Side-chain replacements in a minibinder against a bacterial FprA family A-type flavoprotein

The site on this FprA family A-type flavoprotein mixes two kinds of chemistry. A helix exposes small and bulky nonpolar side chains, while acidic and basic groups lie among them and on neighbouring loops and a strand. A binder has to cover the nonpolar surface while accommodating charges of both signs.

The target sequence, possibly one domain of the protein, is: MRKVAIVYTTQTGETEKMAESIADGVRAAGGEATLMKMEDVKDPAILNDFDAIALGSPTQEAKEIPAAAEFMERLAASGVTGKYCNAFGSYGWSGEAPYHLALKAERECGMKMIGEPLKAQQGIRDTDLDVCRAFGMKMVFGE

The starting design, a helical minibinder of 71 residues, is: DDEMERAFKRIVKLMVKLTKDSPRDFRKLFKKIMKVIERYARRNEDDEDDDELFEEMEEVLEMLEEALEEQ

Computed backbone of the complex, before any changes:
Amino acid sequence: MRKVAIVYTTQTGETEKMAESIADGVRAAGGEATLMKMEDVKDPAILNDFDAIALGSPTQEAKEIPAAAEFMERLAASGVTGKYCNAFGSYGWSGEAPYHLALKAERECGMKMIGEPLKAQQGIRDTDLDVCRAFGMKMVFGE
Amino acid sequence: DDEMERAFKRIVKLMVKLTKDSPRDFRKLFKKIMKVIERYARRNEDDEDDDELFEEMEEVLEMLEEALEEQ
Repeated sequence: MRKVAIVYTTQTGETEKMAESIADGVRAAGGEATLMKMEDVKDPAILNDFDAIALGSPTQEAKEIPAAAEFMERLAASGVTGKYCNAFGSYGWSGEAPYHLALKAERECGMKMIGEPLKAQQGIRDTDLDVCRAFGMKMVFGE
Repeated sequence: DDEMERAFKRIVKLMVKLTKDSPRDFRKLFKKIMKVIERYARRNEDDEDDDELFEEMEEVLEMLEEALEEQ
């Protein structure tokens, strides 16, 4: 059973909706999902207890929001490495945050990336949440 | 649009079912299923041909249905 940490930040609640549906998908696939706010994870070493990490941030001004940038700095400094990983987030205009998080996770943290990052436009629809559920299943089965 | 949406929702439903019934069979189909799901998620941004996507969705549905019948 793969243990998946879903570590995210949110502003309008939409990235949080995505995170919740990703957790549903992890559980549907037989994995264990734990939701955490990036702001609340002061010591990323707690992530050593997990097999996979899904990183979430909305996009603002073509990048992740400050809380996510700060978390990624803590993660990179922590020595946590070698986990299966992917990224997600909501966006208004573009949606660069998940791609930036994925790149940092791979290049700066040494994570093993599984598939494409996921972005969803604001005004999250039921089909977007279904995609999030599938993304969560990918966190369990992906390599 | 309604037809593609219904196909998509059925794909998700069947993949959840297959994951529980036969994780081994789901693992074989995983890449193909996820490719179609991700294309559907981005269909309005850069999709060249909705008919091609719908044909791929129907192929994935057939594969999922066949895998579930062999249980």

All structures and binding outcomes described here come from computational prediction, not from measurement.

The binder's first helix initially runs along target residues Thr127, Asp130, Ala134 and Met137. Its second helix covers the target's Phe141, Lys138 and Val131 and reaches Lys119. Each round alters the working design, meaning the best so far, and is compared with it. Replacements always refer to the binder.

Round 1 makes E5R, and predicted affinity is lower. Glu5, in the first helix, rests against the target's Thr127. Arginine keeps that contact but brings a positive charge close to the target's Arg125, so repulsion is the likely cost. The starting design is retained.

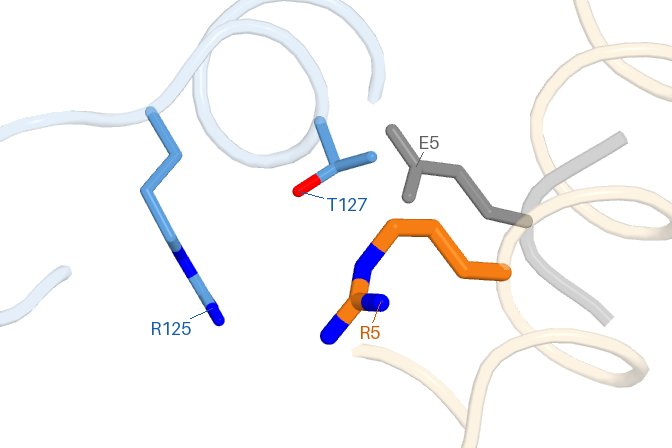
E5R beside target Arg125 and Thr127, with the old side chain gray, the new one orange and target residues blue. Dashes in these pictures mark polar contacts in a single prediction; a bond that most other predictions lack is treated as absent in the text.

In round 2, R43K leaves predicted affinity about the same. Neither basic side chain holds a steady contact with the target from this second-helix position. Elsewhere, binder Phe8 loses touch with target Thr127 and binder Val12 with target Asp130, at no evident cost. The replacement is not kept.

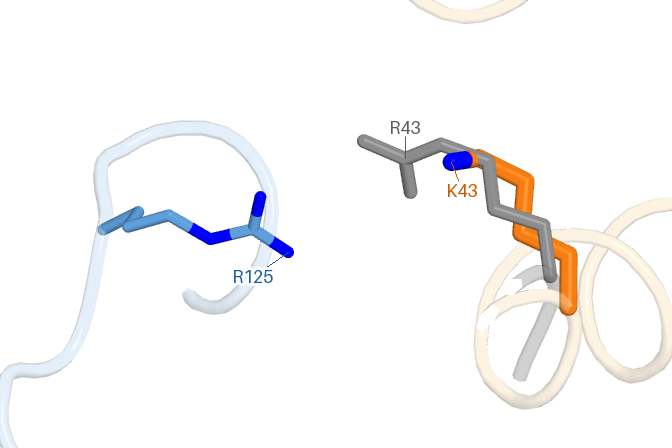
R43K with target Arg125.

Round 3 combines M34L, Y40T and R43Y, and predicted affinity is far lower. All are in the second helix, where Met34 lies against target Ala134 and Lys138, Tyr40 grazes Thr127, and Arg43 has no lasting partner. The variant cannot be placed reliably on the target, so its contacts offer no explanation. Shorter, branched leucine might fill the space at position 34 poorly, but the loss cannot be assigned to any one replacement. All are discarded.

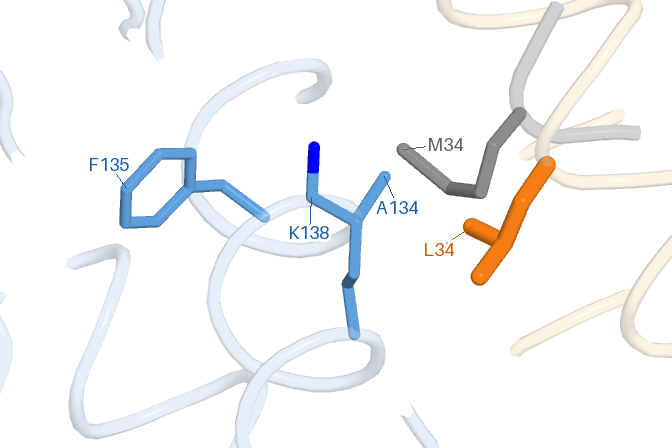
M34L with target Ala134, Phe135 and Lys138.

The round 4 set, E5M, E38K and N44E, is expected to hurt binding. Methionine at position 5 gives up the contact with target Thr127. In the second helix, Glu38 forms a salt bridge with target Lys138, whereas lysine cannot and only brushes Glu116, Pro117, Leu118 and Val131. Position 44 has no steady contact in either form. Binder Tyr40 and Ala41 gain contacts around target Thr127, while Phe8, Phe30 and Ile37 each lose some hold on the target. The broken salt bridge is a plausible cause, though not an isolated one, and the working design stands.

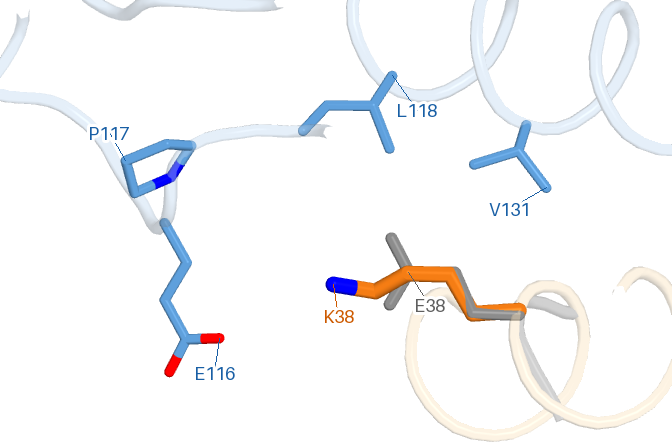
E38K with target Glu116, Pro117, Leu118 and Val131, the old binder laid onto the new pose.

With M34F alone, in round 5, predicted affinity is far higher. Phenylalanine keeps methionine's contacts with target Ala134 and Lys138 and also reaches Met137. A broad, rigid ring probably suits the space left by the small alanine, between the long hydrocarbon portions of its neighbours. The wider interface also adjusts: binder Glu5 gains a salt bridge with target Arg125, Val16 meets Ala28, and Glu38 hydrogen-bonds to the backbone of Glu116. Binder Phe8 leaves target Thr127, and Ala41 loosens from Val131. This variant becomes the working design.

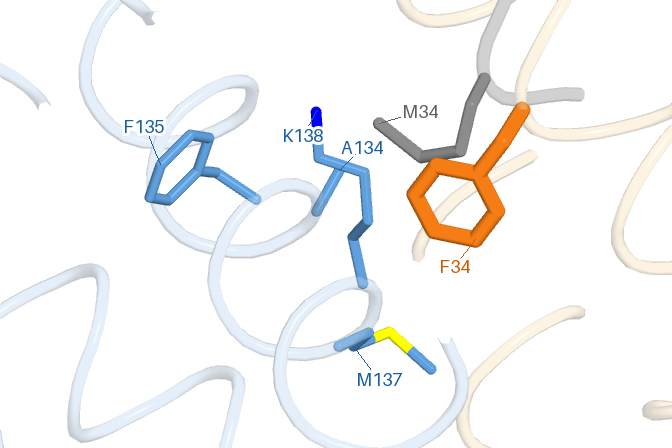
M34F with target Ala134, Phe135, Met137 and Lys138.

Round 6 introduces E5D, F8I and D50G, which together are expected to help. The shorter aspartate preserves both the salt bridge with target Arg125 and the contact with Thr127. At position 8, in the first helix, phenylalanine lies on target Asp130 and Val131, while isoleucine sits against Thr127 instead. Position 50, in the third helix, has no steady target contact. Binder Met15 gains contact with target Ala134 and Phe26 with Met137, although Lys9 loses a salt bridge with Asp130 and Phe34 no longer reaches Met137. The smaller side chains may let the first helix settle better, but their individual contributions are unknown. All three are carried forward alongside Phe34.

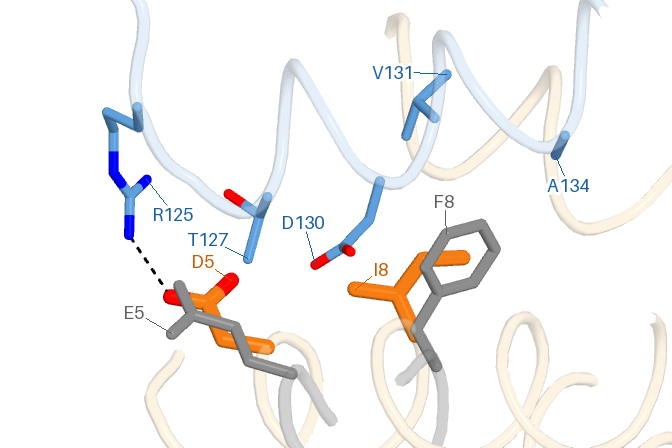
F8I and E5D with target Arg125, Thr127, Asp130, Val131 and Ala134.

D25A, in round 7, makes no appreciable difference to predicted affinity. This second-helix position has no lasting target contact as aspartate or alanine, so its charge appears dispensable. The working design keeps Asp25.

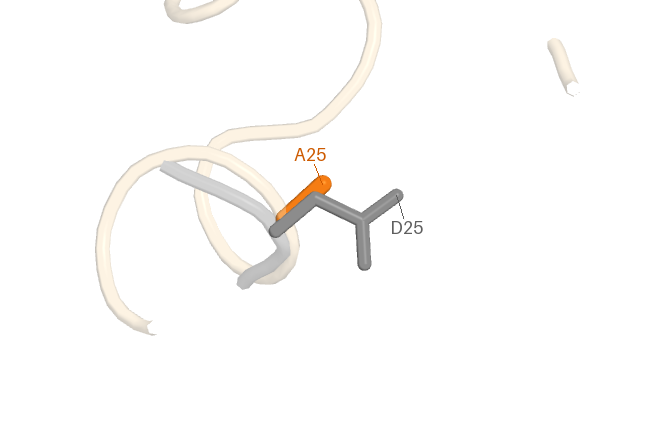
D25A, with no target residue near enough to be drawn.

Round 8 tests E59D, and predicted affinity is essentially unchanged. Both acids sit in the third helix without engaging the target. The salt bridge between binder Lys9 and target Asp130 reappears with no evident benefit, and the replacement is dropped.

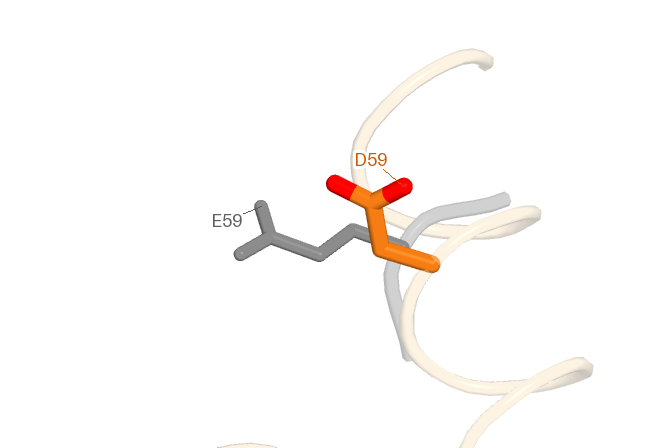
E59D, with no target residue within drawing range.

Together, D5W, F30Y and E38K in round 9 are expected to hurt binding severely. The replacements remove the acids that pair with target Arg125 and Lys138, and add a hydroxyl to a second-helix ring that lies against Lys138, Phe141 and Gly142. No dependable binding arrangement emerges, so the new contacts are unknown. Losing both salt bridges is a reasonable suspect, but tryptophan's bulk or tyrosine's polarity could also contribute. None is kept.

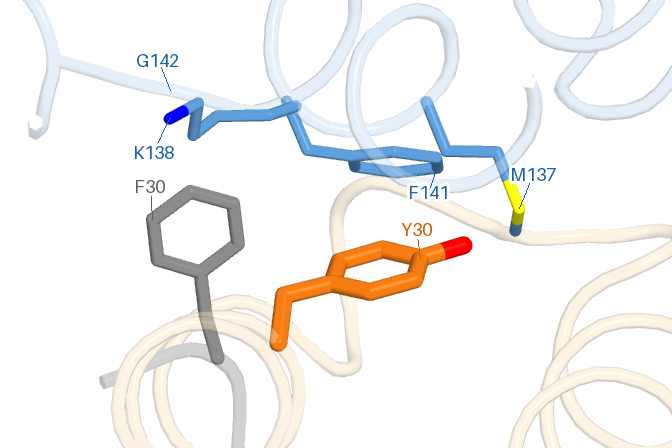
F30Y with target Met137, Lys138, Phe141 and Gly142, the variant laid onto the earlier design's pose.

For K9T in round 10, predicted affinity stays about level. Lys9, in the first helix, leans on target Thr127, while threonine touches Asp130 and hydrogen-bonds to it. Binder Arg42 meanwhile loses its salt bridge with target Glu116. The new hydrogen bond brings no net gain, perhaps because it only displaces water, and Lys9 stays.

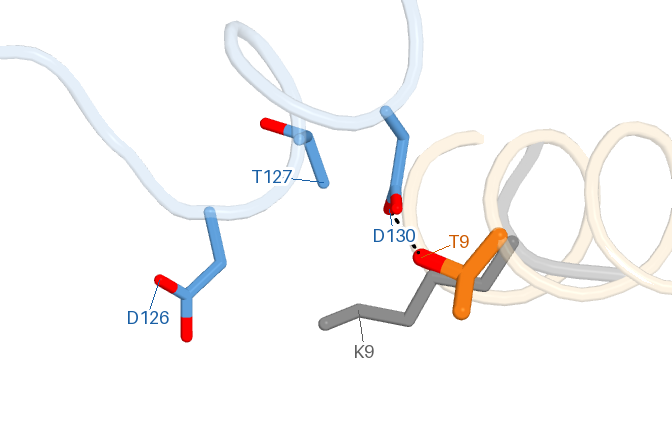
K9T with target Asp126, Thr127 and Asp130.

Round 11 makes R27I, which is expected neither to help nor to hurt. Both side chains lie against target Phe141 from the second helix, suggesting that hydrocarbon surface serves here with or without a charge. Binder Pro23 slips off Phe141, and Lys9 pairs with target Asp130 again. Arg27 is retained.

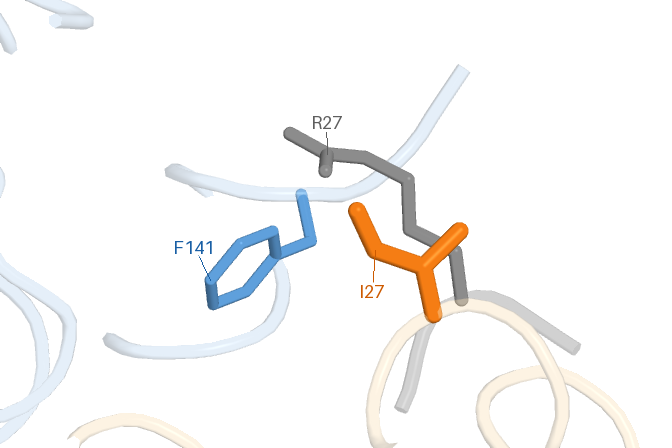
R27I with target Phe141.

Predicted affinity also holds steady with I37V in round 12. Ile37, in the second helix, contacts target Ala134, whereas valine, one carbon smaller, only skims Ala134 and Val131. The bridge from binder Arg42 to target Glu116 is lost too. Neither contact seems decisive, and the working design is unchanged.

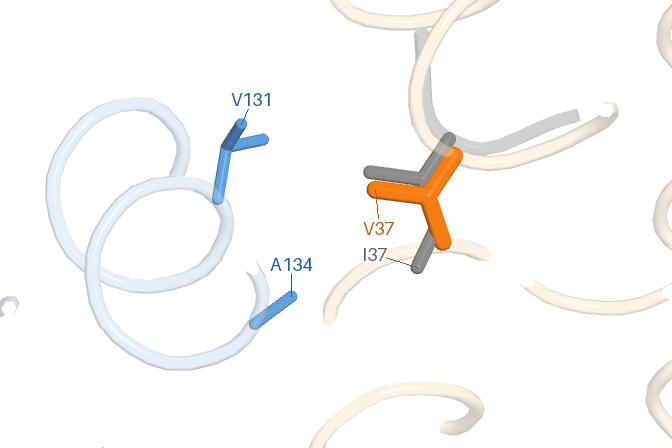
I37V with target Val131 and Ala134.

In round 13, T19A has no clear effect on predicted affinity. Thr19, late in the first helix, touches target Met137 and Phe141, and alanine keeps only Phe141. Other binder residues also cover Met137, which may explain the tolerance. Thr19 stays.

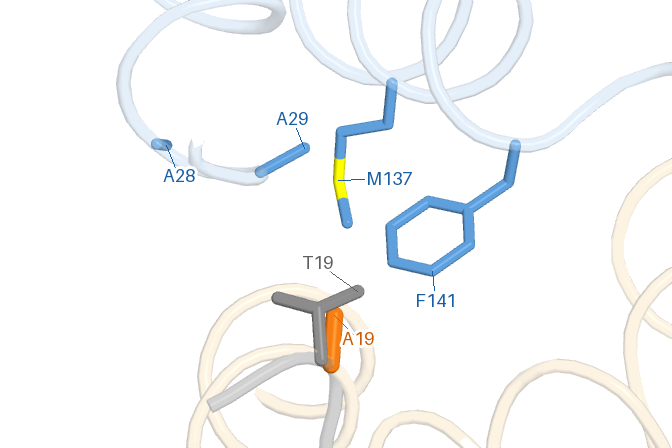
T19A with target Ala28, Ala29, Met137 and Phe141.

Round 14 brings together V16I, I37T and E45P, with predicted affinity much as before. Isoleucine at first-helix position 16 meets target Ala28 and Met137 just as valine does, and threonine at 37 still touches Ala134. Proline, late in the second helix, removes the salt bridge from Glu45 to target Lys119. Binder Thr19 gains target Ala29 and Phe34 regains Met137, while Pro23 leaves Phe141 and Phe30 leaves Lys138 and Gly142. Gains and losses may offset one another, and the set is not adopted.

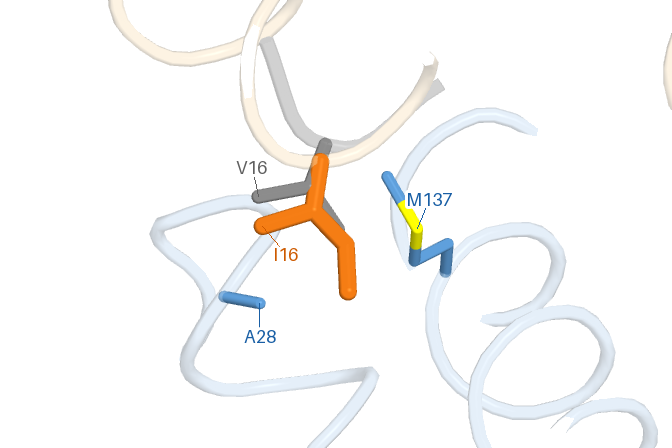
V16I with target Ala28 and Met137.

Round 15 tests E45P by itself, and predicted affinity remains similar. The salt bridge with target Lys119 again disappears, and proline makes no steady contact in its place. That peripheral ion pair therefore seems to contribute little. The working design keeps Glu45.

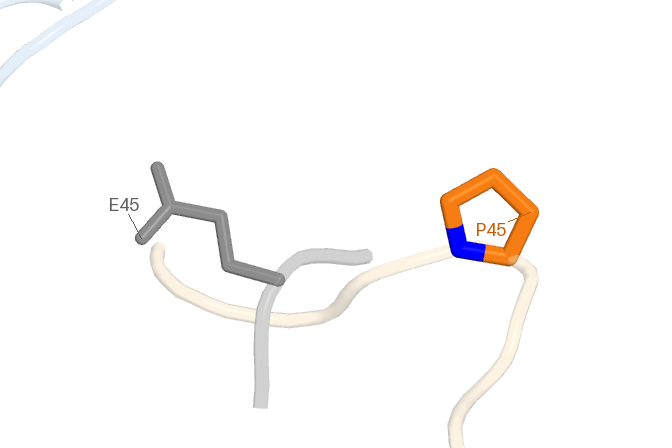
E45P, the old binder laid onto the new pose, with no target residue close enough to be drawn.

Round 16 combines F26I, E38R and A41F in the second helix, and predicted affinity is far lower. Phe26 covers target Met137 and Phe141, but isoleucine holds neither. Arginine at 38 forms a salt bridge with target Glu116, at the expense of glutamate's bridge to Lys138 and its backbone hydrogen bond. Phenylalanine at 41 presses against target Leu118 and Val131, which alanine hardly reaches. Binder Phe30 and Phe34 gain target Met137 and Ile37 gains Val131, while Met15, Val16 and Pro23 lose Ala134, Met137 and Phe141, respectively. The added contacts apparently fail to compensate, although no single replacement can be blamed. The variant is discarded.

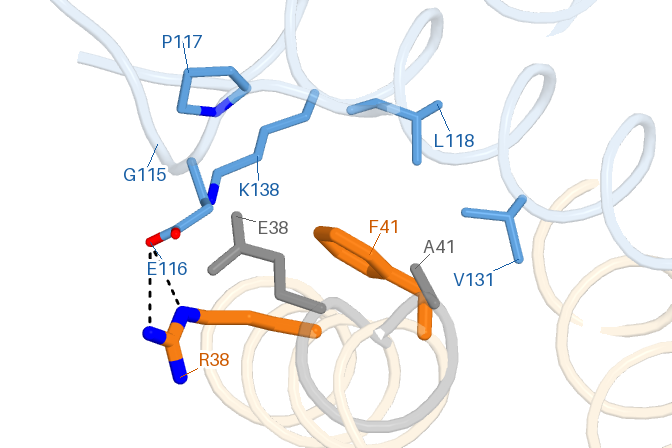
E38R and A41F with target Gly115, Glu116, Pro117, Leu118, Val131 and Lys138.

The best design overall is that of round 6, carrying E5D, F8I, M34F and D50G. Its interface is modelled with confidence, and its predicted affinity is far higher than that of the starting design.

Its sequence is: DDEMDRAIKRIVKLMVKLTKDSPRDFRKLFKKIFKVIERYARRNEDDEDGDELFEEMEEVLEMLEEALEEQ

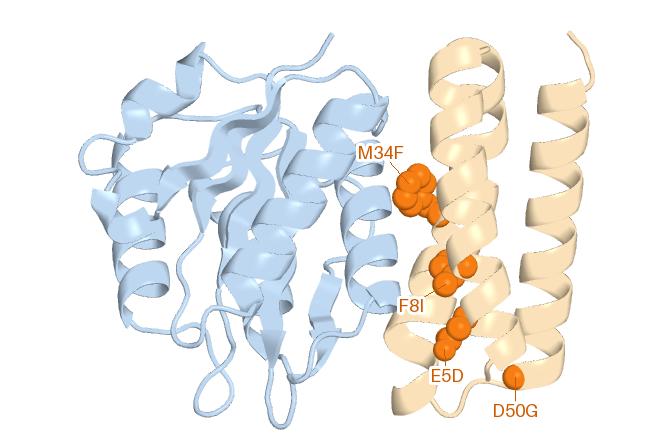
The final complex, with the target pale blue, the binder pale orange and side chains that differ from the start as orange spheres.

The predictions favor a binder that covers the target helix from Ala134 to Phe141 with nonpolar side chains. The clearest preference is for phenylalanine at binder position 34, over target Ala134 and Lys138. Phe26 and Phe30 extend the aromatic cover towards target Phe141, with Met15 and Val16 alongside, although none is tested alone. Isoleucine at 8, against target Thr127, is supported only as part of a combination.

Around this core, the predictions favor an acid at binder position 5, facing target Arg125, and probably glutamate at 38, facing Lys138. Arginine at 5 is best avoided. So are basic residues at 38, which accompany lower predicted affinity every time, though always with other replacements. Binder positions 9, 19, 25, 27, 37, 43, 45 and 59 tolerate the single replacements tried, so an extra contact or a salt bridge at the rim need not raise predicted affinity.